Tuning a nanobody against a DUF3906 family protein

The target is a DUF3906 family protein from Paenibacillaceae, and the sequence shown may be just one domain of it. The site comprises one face of a helix, a neighbouring strand and the loop leading into that strand.

Target sequence: MFLYKIELQLPEGKQAHLIVLAATDEKAFSYVESHVQRHYLHMPELQSIAIVEKKRTDPGSGYLIEG

Starting nanobody: QVQLQESGGGLVQPGSSLRLSCAASGFTFEDHAMHWVRQAPGKGPEWVSIIFLLGGIKNYATSVKGRFSISRDNPSKTLYLQMNSLRPEDSAVYYCARDRGGIIDLGGNLDSIDYRGQGTQVTVSS

Modelled complex:
């Protein structure tokens, strides 16, 4: 089980990051659609989707996110 | 081994509709974003559309947006392209193509394709 950080490129140079637990890279990607649909009122025109960080899930695992 | 088999092309008049199908085998279909790409005689390949793993995220080339609709049925391992309001400039061989993953460019990047089928011919003429 891995902790993923997925970067979403949005129009006008905007970004969003999704943090998700998944067993594989493919499963991590498969979770993107529902999270995006639940978060936004209208589906945004995503420009790219990329896994930018991946680590094993151990106690204390996490990502530092600068605002 | 990865296999992609397109079907549904034909000769039609301008303004007609066609639905292309692509049967996928030899890989876990639902683990990949999928593309349609077309190539007219004497031209380079042109990206047409992408659909993400579960079908909720889609994008289109500007030349087909509003006329074409991409979809997928993951249980049957099948990709579709609904083509409406066909024009003579849509005439091409249409290829089903698999995205290799990793970084998925939703604005159309032919370099992200690792496999494509043999294609199906679409001809739009009066």
């Amino acid at each position: 089980m891995f902790l993923y950080k997925i970067e979403l490129q949005l129009p006008e140079g905007k970004q969003a990051h999704l943090i998700v637990l998944a067993a594989t890279d493919e499963k991590a990607f498969s979770y993107v659609e529902s999270h995006v649909q639940r978060h936004y009122l209208h589906m945004p025109e995503l420009q790219s989707i990329a896994i930018v960080e991946k680590k094993r899930t151990d106690p204390g695992s996490g990502y530092l996110i600068e605002g | 081994q990865v296999q992609l088999q397109e079907s549904g092309g034909g000769l039609v008049q301008p303004g007609s509709s066609l639905r292309l199908s692509c049967a996928a085998s030899g890989f876990t279909f639902e683990d990949h974003a999928m593309h349609w790409v077309r190539q007219a005689p004497g031209k380079g390949p042109e990206w047409v559309s992408i659909i993400f793993l579960l079908g909720g995220i889609k994008n289109y080339a500007t030349s087909v947006k509003g006329r074409f609709s991409i979809s997928r049925d993951n249980p049957s391992k099948t990709l579709y392209l609904q083509m409406n309001s066909l024009r003579p400039e849509d005439s091409a061989v249409y290829y089903c193509a698999r995205d290799r993953g990793g970084i998925i460019d939703l604005g159309g990047n032919l370099d992200s394709i690792d496999y494509r089928g043999q294609g199906t011919q679409v001809t739009v003429s009066s």

Numbering runs sequentially along each chain and follows no antibody scheme. Initially, the binder's CDR2 loop lies against target Phe29, Ser30 and Glu33 on the helix, while CDR3 forms backbone hydrogen bonds with target Gln47 and Ile49 on the strand. All structures and effects on binding here are computed predictions, not measurements.

Every substitution is made in the binder, and each trial is compared with the baseline, the best design so far.

Problem 1. Binder Asp105 only grazes target Gln47 and Ser48. Does D105L weaken or strengthen the predicted grip?

Solution. Neither: the predicted grip is essentially unchanged, and the baseline stays. Leucine brushes the same two residues, so the added hydrophobic surface probably finds little to bury itself against.

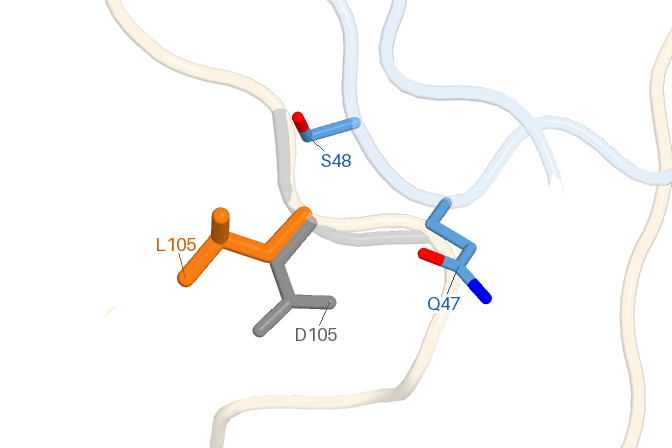
D105L beside target Gln47 and Ser48, with the old side chain gray, the new one orange and target residues blue. Dashes in these pictures mark polar contacts in a single prediction; only those that persist from model to model count as bonds in the text.

Problem 2. Binder Leu106 rests on target Leu46, Gln47 and Ile49, and its backbone bonds to that of Gln47. Is binding impaired by L106F?

Solution. No, predicted binding is enhanced, and L106F joins the baseline. Phenylalanine keeps those contacts and adds target Ser48, suggesting that a broad ring covers the strand better. Elsewhere, binder Phe52 gains target Val32, although binder Leu53 and Ile57 lose backbone hydrogen bonds to target Glu33, and binder Lys65 loses its salt bridge to target Glu45.

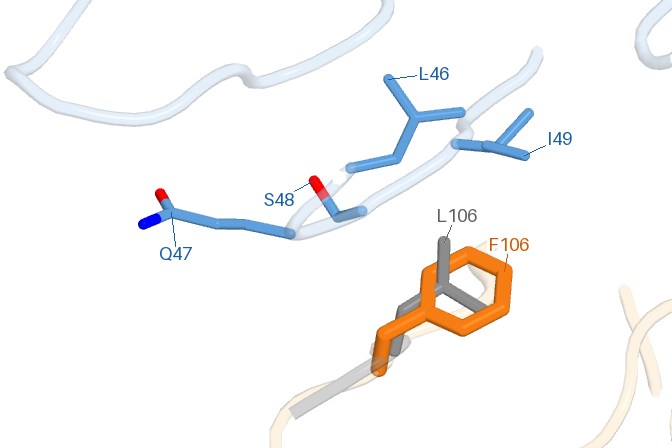
L106F with target Leu46, Gln47, Ser48 and Ile49.

Problem 3. Binder Gly56 offers target Glu33 a backbone hydrogen bond. Would G56H help or hurt the interaction?

Solution. It is predicted to help, and is carried forward. Histidine keeps the bond and lays its side chain against target Glu33 and Gln37, probably covering helix surface that glycine leaves open.

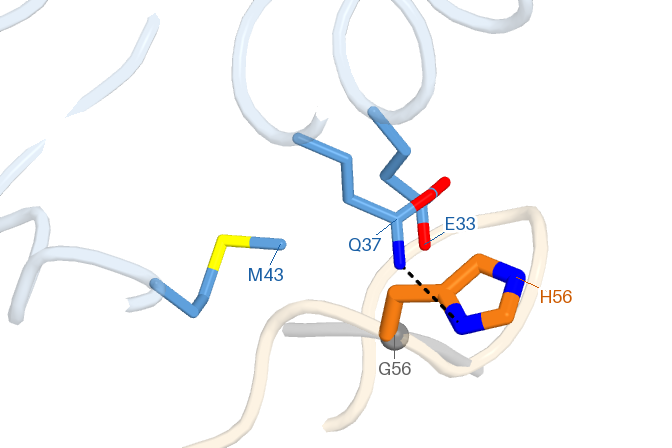
G56H with target Glu33, Gln37 and Met43.

Problem 4. Binder Asp31, in CDR1, touches target Glu26. If you try D31R, what outcome do you anticipate?

Solution. Predicted binding declines, so Asp31 stays. Arginine still touches Glu26 but brings its positive charge near target Lys27. That repulsion may outweigh the backbone bonds to target Glu33 that binder Leu53 and Ile57 recover.

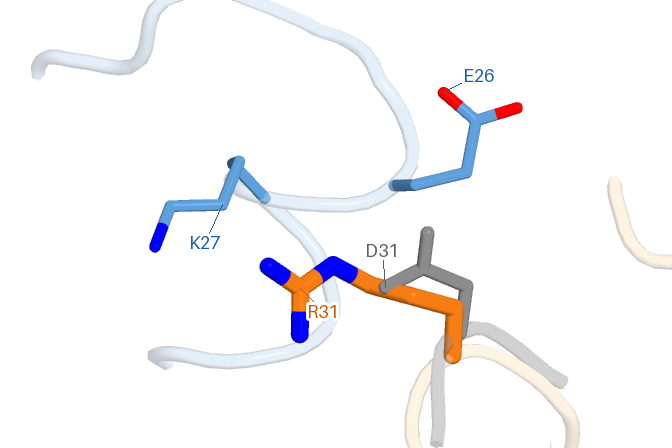
D31R with target Glu26 and Lys27.

Problem 5. Binder Phe52 sits among target Phe29, Val32, Glu33 and Ile49. Binder Ile104 touches Phe29 and pairs backbones with Ile49, while binder Asn59 has no steady contact. Do F52W, N59H and I104Y together weaken or strengthen the grip?

Solution. They greatly weaken the predicted grip and are dropped. The binder can no longer be placed reliably. Two larger aromatics might crowd target Phe29, but no single substitution can be blamed.

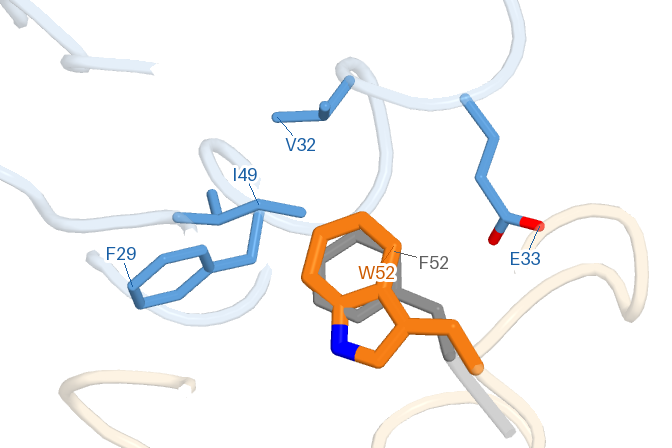
F52W with target Phe29, Val32, Glu33 and Ile49.

Problem 6. Binder Phe52 spans helix and strand, binder Leu53 touches target Phe29 and Ser30, and binder Asp105 skims the strand. Is binding impaired by F52H, L53N and D105T?

Solution. Yes, severely in the prediction, and the baseline stands. No dependable bound arrangement emerges, so contacts cannot explain the result. Making two neighbouring hydrophobic residues polar is one plausible cause.

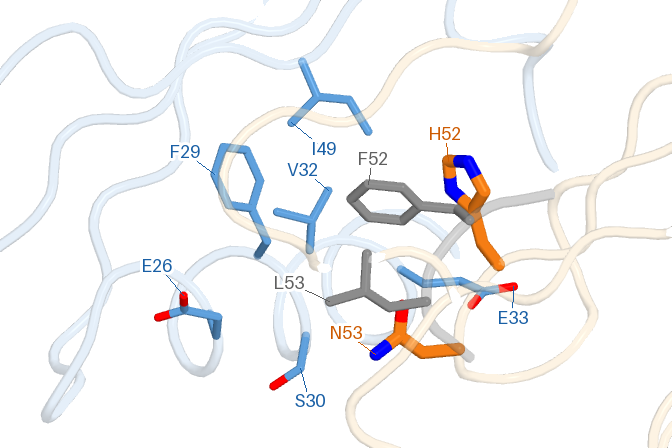
F52H and L53N with target Phe29, Ser30, Glu33 and Ile49.

Problem 7. Binder Ile103 leans on target Ala50, while binder Asn59 and Asp105 make little or no contact. Would N59D, I103Y and D105G help or hurt?

Solution. They are predicted to hurt badly, and none is kept. The binder's position is uncertain, leaving no contacts to interpret. Tyrosine's bulk or glycine's flexibility might unsettle CDR3.

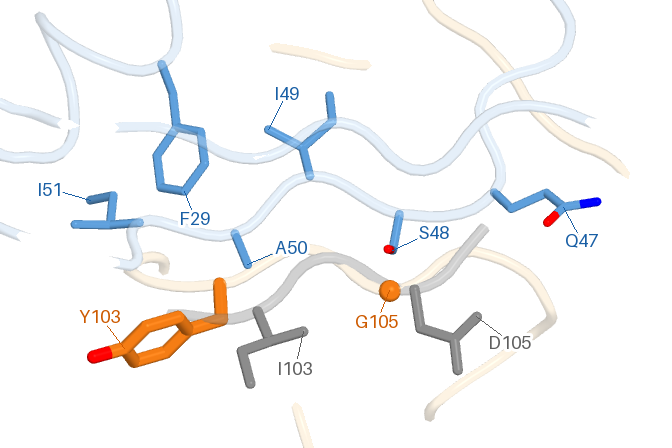
I103Y and D105G with target Phe29 and the strand from Gln47 to Ile51.

Problem 8. Binder His56 touches target Glu33 and Gln37, binder Ile57 touches target Glu33 and Met43, and binder Ser112 has no lasting contact. What do you anticipate from H56L, I57L and S112A?

Solution. Predicted binding improves, and all three enter the baseline. Leu56 gives up Gln37, but Leu57 additionally reaches target Leu46, and both Leu57 and binder Leu53 regain backbone bonds to Glu33. Ala112 has no lasting contact either. Leucine branches farther from the backbone than isoleucine, which may suit the hydrophobic patch at Met43 and Leu46, though this trial cannot apportion credit.

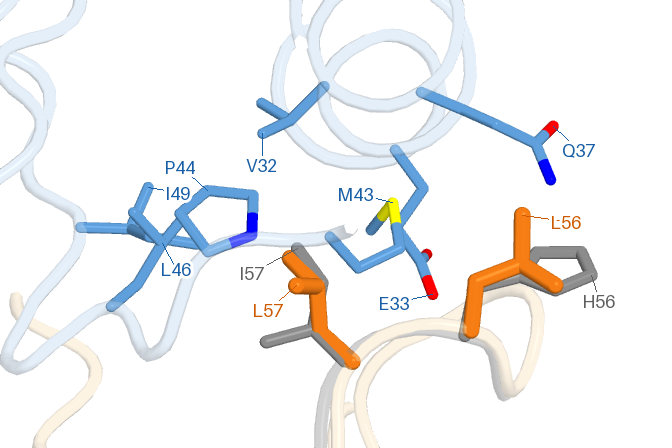
I57L and H56L with target Glu33, Gln37, Met43 and Leu46.

Problem 9. Binder Asp105 now just brushes target Gln47. Does D105P weaken or strengthen the grip?

Solution. It weakens the modelled grip, so Asp105 stays. Proline's faint contacts with target Gln47 and Ser48 do not explain this. Since leucine is tolerated in an earlier baseline, the likelier cause is proline's rigidity between two residues that pair with the target strand.

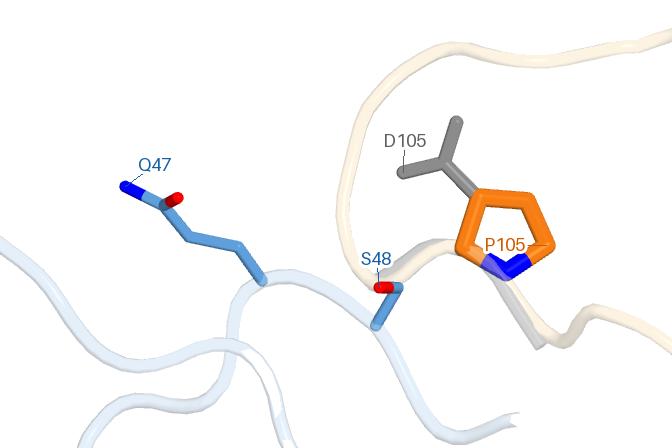
D105P with target Gln47 and Ser48.

Problem 10. Binder Leu54 lies against target Glu33 and gives it a backbone hydrogen bond. Is binding impaired by L54G?

Solution. No, predicted binding is preserved, though the baseline keeps leucine. Glycine retains the hydrogen bond without the packing, and binder Leu53 loses its own bond to Glu33. The side chain at position 54 appears to contribute little.

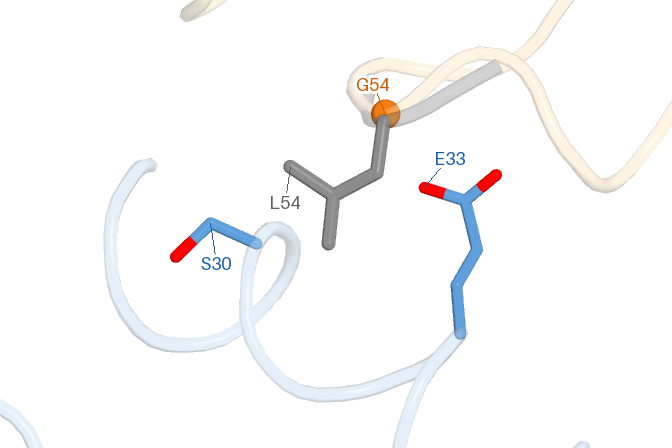
L54G with target Ser30 and Glu33.

Problem 11. Binder Phe52 and Ile104 both press on target Phe29, while binder Gly102 grazes it and target Ile49 to Ile51. Would F52H, G102W and I104L help or hurt?

Solution. They hurt greatly in the prediction and are discarded. His52 hydrogen-bonds to target Glu33 but loses Phe29 and Val32, and binder Ile103 leaves target Ala50. Leu104 keeps its predecessor's contacts, while Trp102 merely brushes Phe29. Lost hydrophobic contact is a likely cause, though the substitutions are not separated.

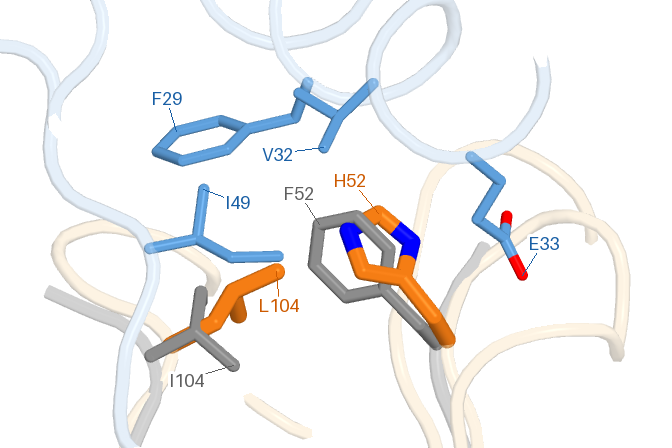
F52H and I104L with target Phe29, Val32, Glu33 and Ile49.

Problem 12. Binder Ile113, in CDR3, has no consistent target contact. If you try I113F, what do you expect?

Solution. Essentially no change is predicted, and the baseline stays. Phenylalanine does not engage the target either, which probably explains the indifference.

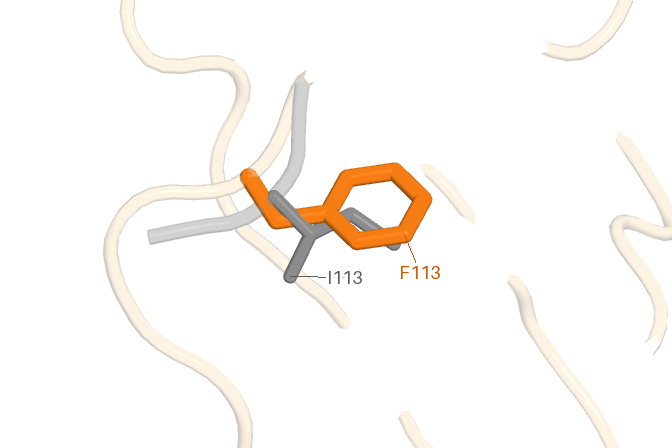
I113F, with no target residue near enough to draw.

Problem 13. Binder Leu53 covers target Phe29 and Ser30, binder Leu56 touches target Glu33, and binder Gly102 skims Phe29 and the strand. Do L53N, L56I and G102L weaken or strengthen the grip?

Solution. They sharply weaken the computed grip and are dropped. Asn53 keeps Ser30 but loses Phe29, which Leu102 only grazes. Ile56 adds target Met43, and binder Asp31 and Ile104 add packing with target Lys27 and Ile49, respectively. Uncovering Phe29 may outweigh these gains, but L53N is not tested alone.

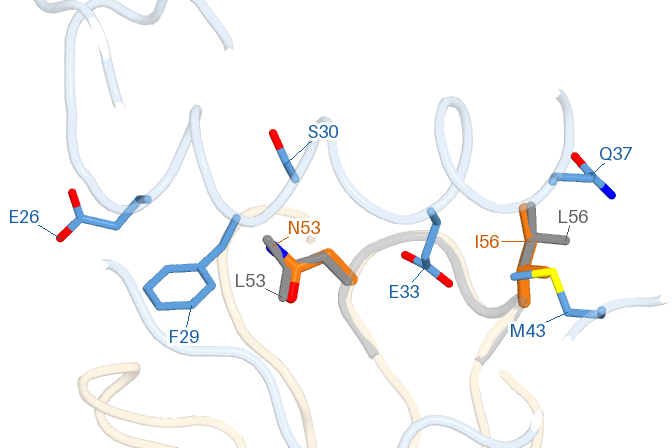
L53N and L56I with target Phe29, Ser30, Glu33 and Met43.

Problem 14. Binder Leu56 touches target Glu33, binder Leu57 reaches target Met43 and Leu46, and binder Phe106 covers target Leu46, Gln47 and Ile49. Is binding impaired by L56S, L57I and F106L?

Solution. Yes, predicted binding is impaired, and the baseline holds. Ser56 trades packing for another hydrogen bond to Glu33, Ile57 loses Leu46, and Leu106 keeps the same partners. Reduced hydrophobic coverage could explain this, consistent with phenylalanine's advantage in the second trial.

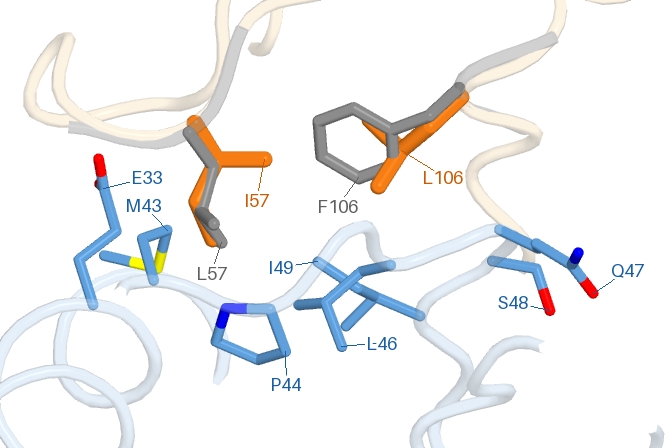
L57I and F106L with target Met43, Leu46, Gln47 and Ile49.

Problem 15. Binder Phe52 nestles against target Phe29, Val32, Glu33 and Ile49. Would F52Q help or hurt?

Solution. It is predicted to hurt greatly, so Phe52 stays. Glutamine keeps only Glu33. Binder Leu53 also loses target Phe29 and Ser30, while binder Leu54 picks up Ser30. The ring apparently both fills a hydrophobic patch and positions its neighbour.

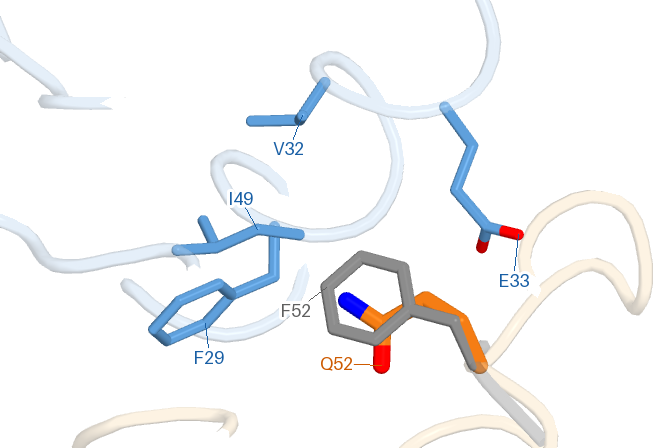
F52Q with target Phe29, Val32, Glu33 and Ile49.

Problem 16. Binder Leu57 contacts target Glu33, Met43 and Leu46. What outcome do you anticipate for L57K?

Solution. A large decline is predicted, and leucine stays. Lysine gains a salt bridge to target Glu45 and a hydrogen bond to the Leu46 backbone. It still touches Met43 and Leu46, but holds Glu33 only through its backbone. The cost of stripping water from a charge beside hydrophobic residues may exceed what the new bonds repay.

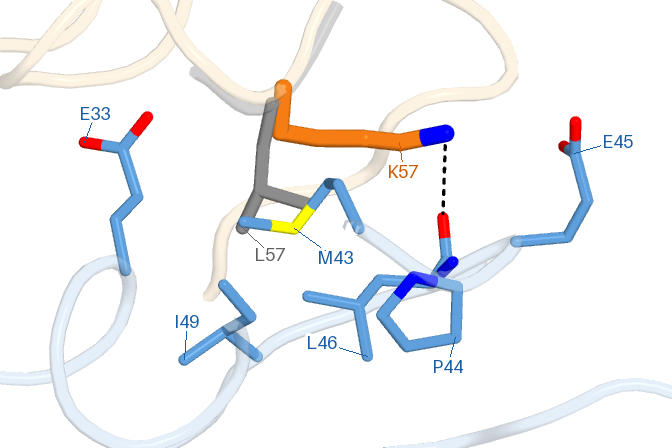
L57K with target Glu33, Met43, Glu45 and Leu46.

Problem 17. Binder Asp31 touches target Glu26 and now forms a salt bridge with target Lys27. Binder Leu54 meets target Glu33, and binder Ile104 meets target Phe29. Do D31K, L54R and I104T weaken or strengthen the grip?

Solution. The predicted grip is far weaker, and none is kept. Lys31 loses the salt bridge, Thr104 loses Phe29, and binder Phe52 loses target Val32, while Arg54 retains leucine's contacts. Both the charge reversal and the lost packing could contribute.

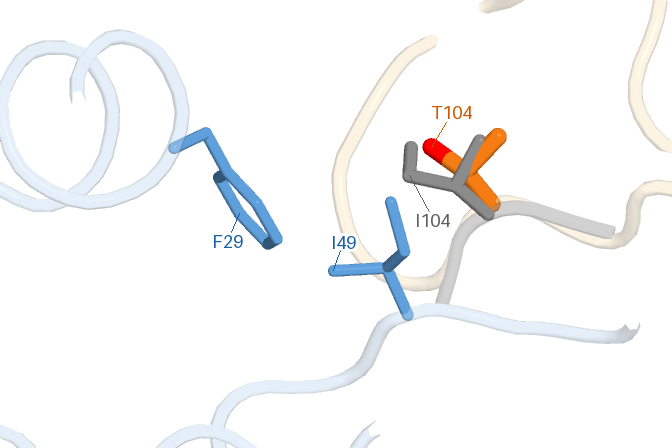
I104T with target Phe29 and Ile49.

Problem 18. Binder Ile104 rests on target Phe29 and pairs backbones with target Ile49. Is binding impaired by I104Q?

Solution. Yes, predicted binding is heavily impaired, and isoleucine stays. Glutamine keeps the backbone bond but loses Phe29, as does binder Leu53, and binder Phe52 loses target Val32. New contacts elsewhere with target Ser30, Gln37 and Glu45 do not compensate, suggesting that Ile104 supports the whole hydrophobic cluster.

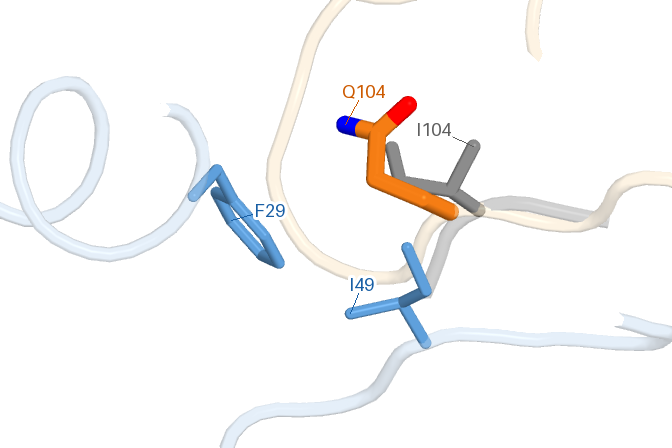
I104Q with target Phe29 and Ile49.

The best design comes from the eighth trial and carries G56L, I57L, L106F and S112A relative to the start. It is predicted to bind far better than the starting nanobody, with moderate confidence in the modelled interface.

Final nanobody: QVQLQESGGGLVQPGSSLRLSCAASGFTFEDHAMHWVRQAPGKGPEWVSIIFLLGLLKNYATSVKGRFSISRDNPSKTLYLQMNSLRPEDSAVYYCARDRGGIIDFGGNLDAIDYRGQGTQVTVSS

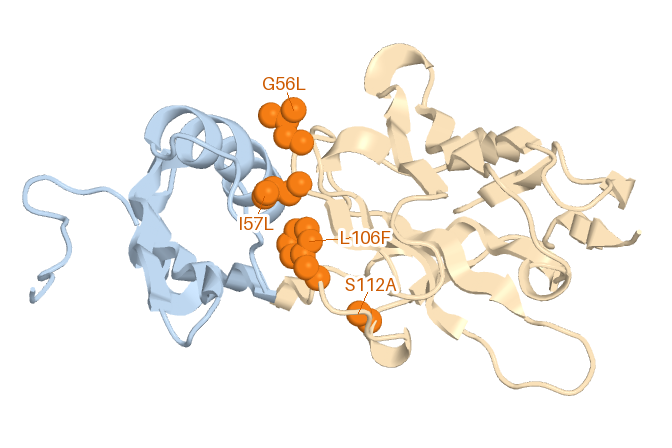
The final complex, with the target pale blue, the binder pale orange and side chains that differ from the start as orange spheres.

Against this target, the predictions favor a hydrophobic cluster of binder Phe52, Leu53 and Ile104 around target Phe29. They also favor an aromatic ring at binder position 106 along the strand, and leucine at 57 against target Met43 and Leu46. At binder position 56, histidine outperforms glycine, while leucine succeeds as part of a combination. Backbone hydrogen bonds complete the interface, from CDR2 to target Glu33 and from CDR3 to target Gln47 and Ile49.

The predictions argue against polar replacements at binder positions 52 and 104, lysine at 57, proline at 105, and positive charge at 31 beside target Lys27. Glycine at binder position 54, leucine at 105 and phenylalanine at 113 are tolerated without benefit. Overall, they favor preserving hydrophobic packing over trading it for an extra hydrogen bond or salt bridge.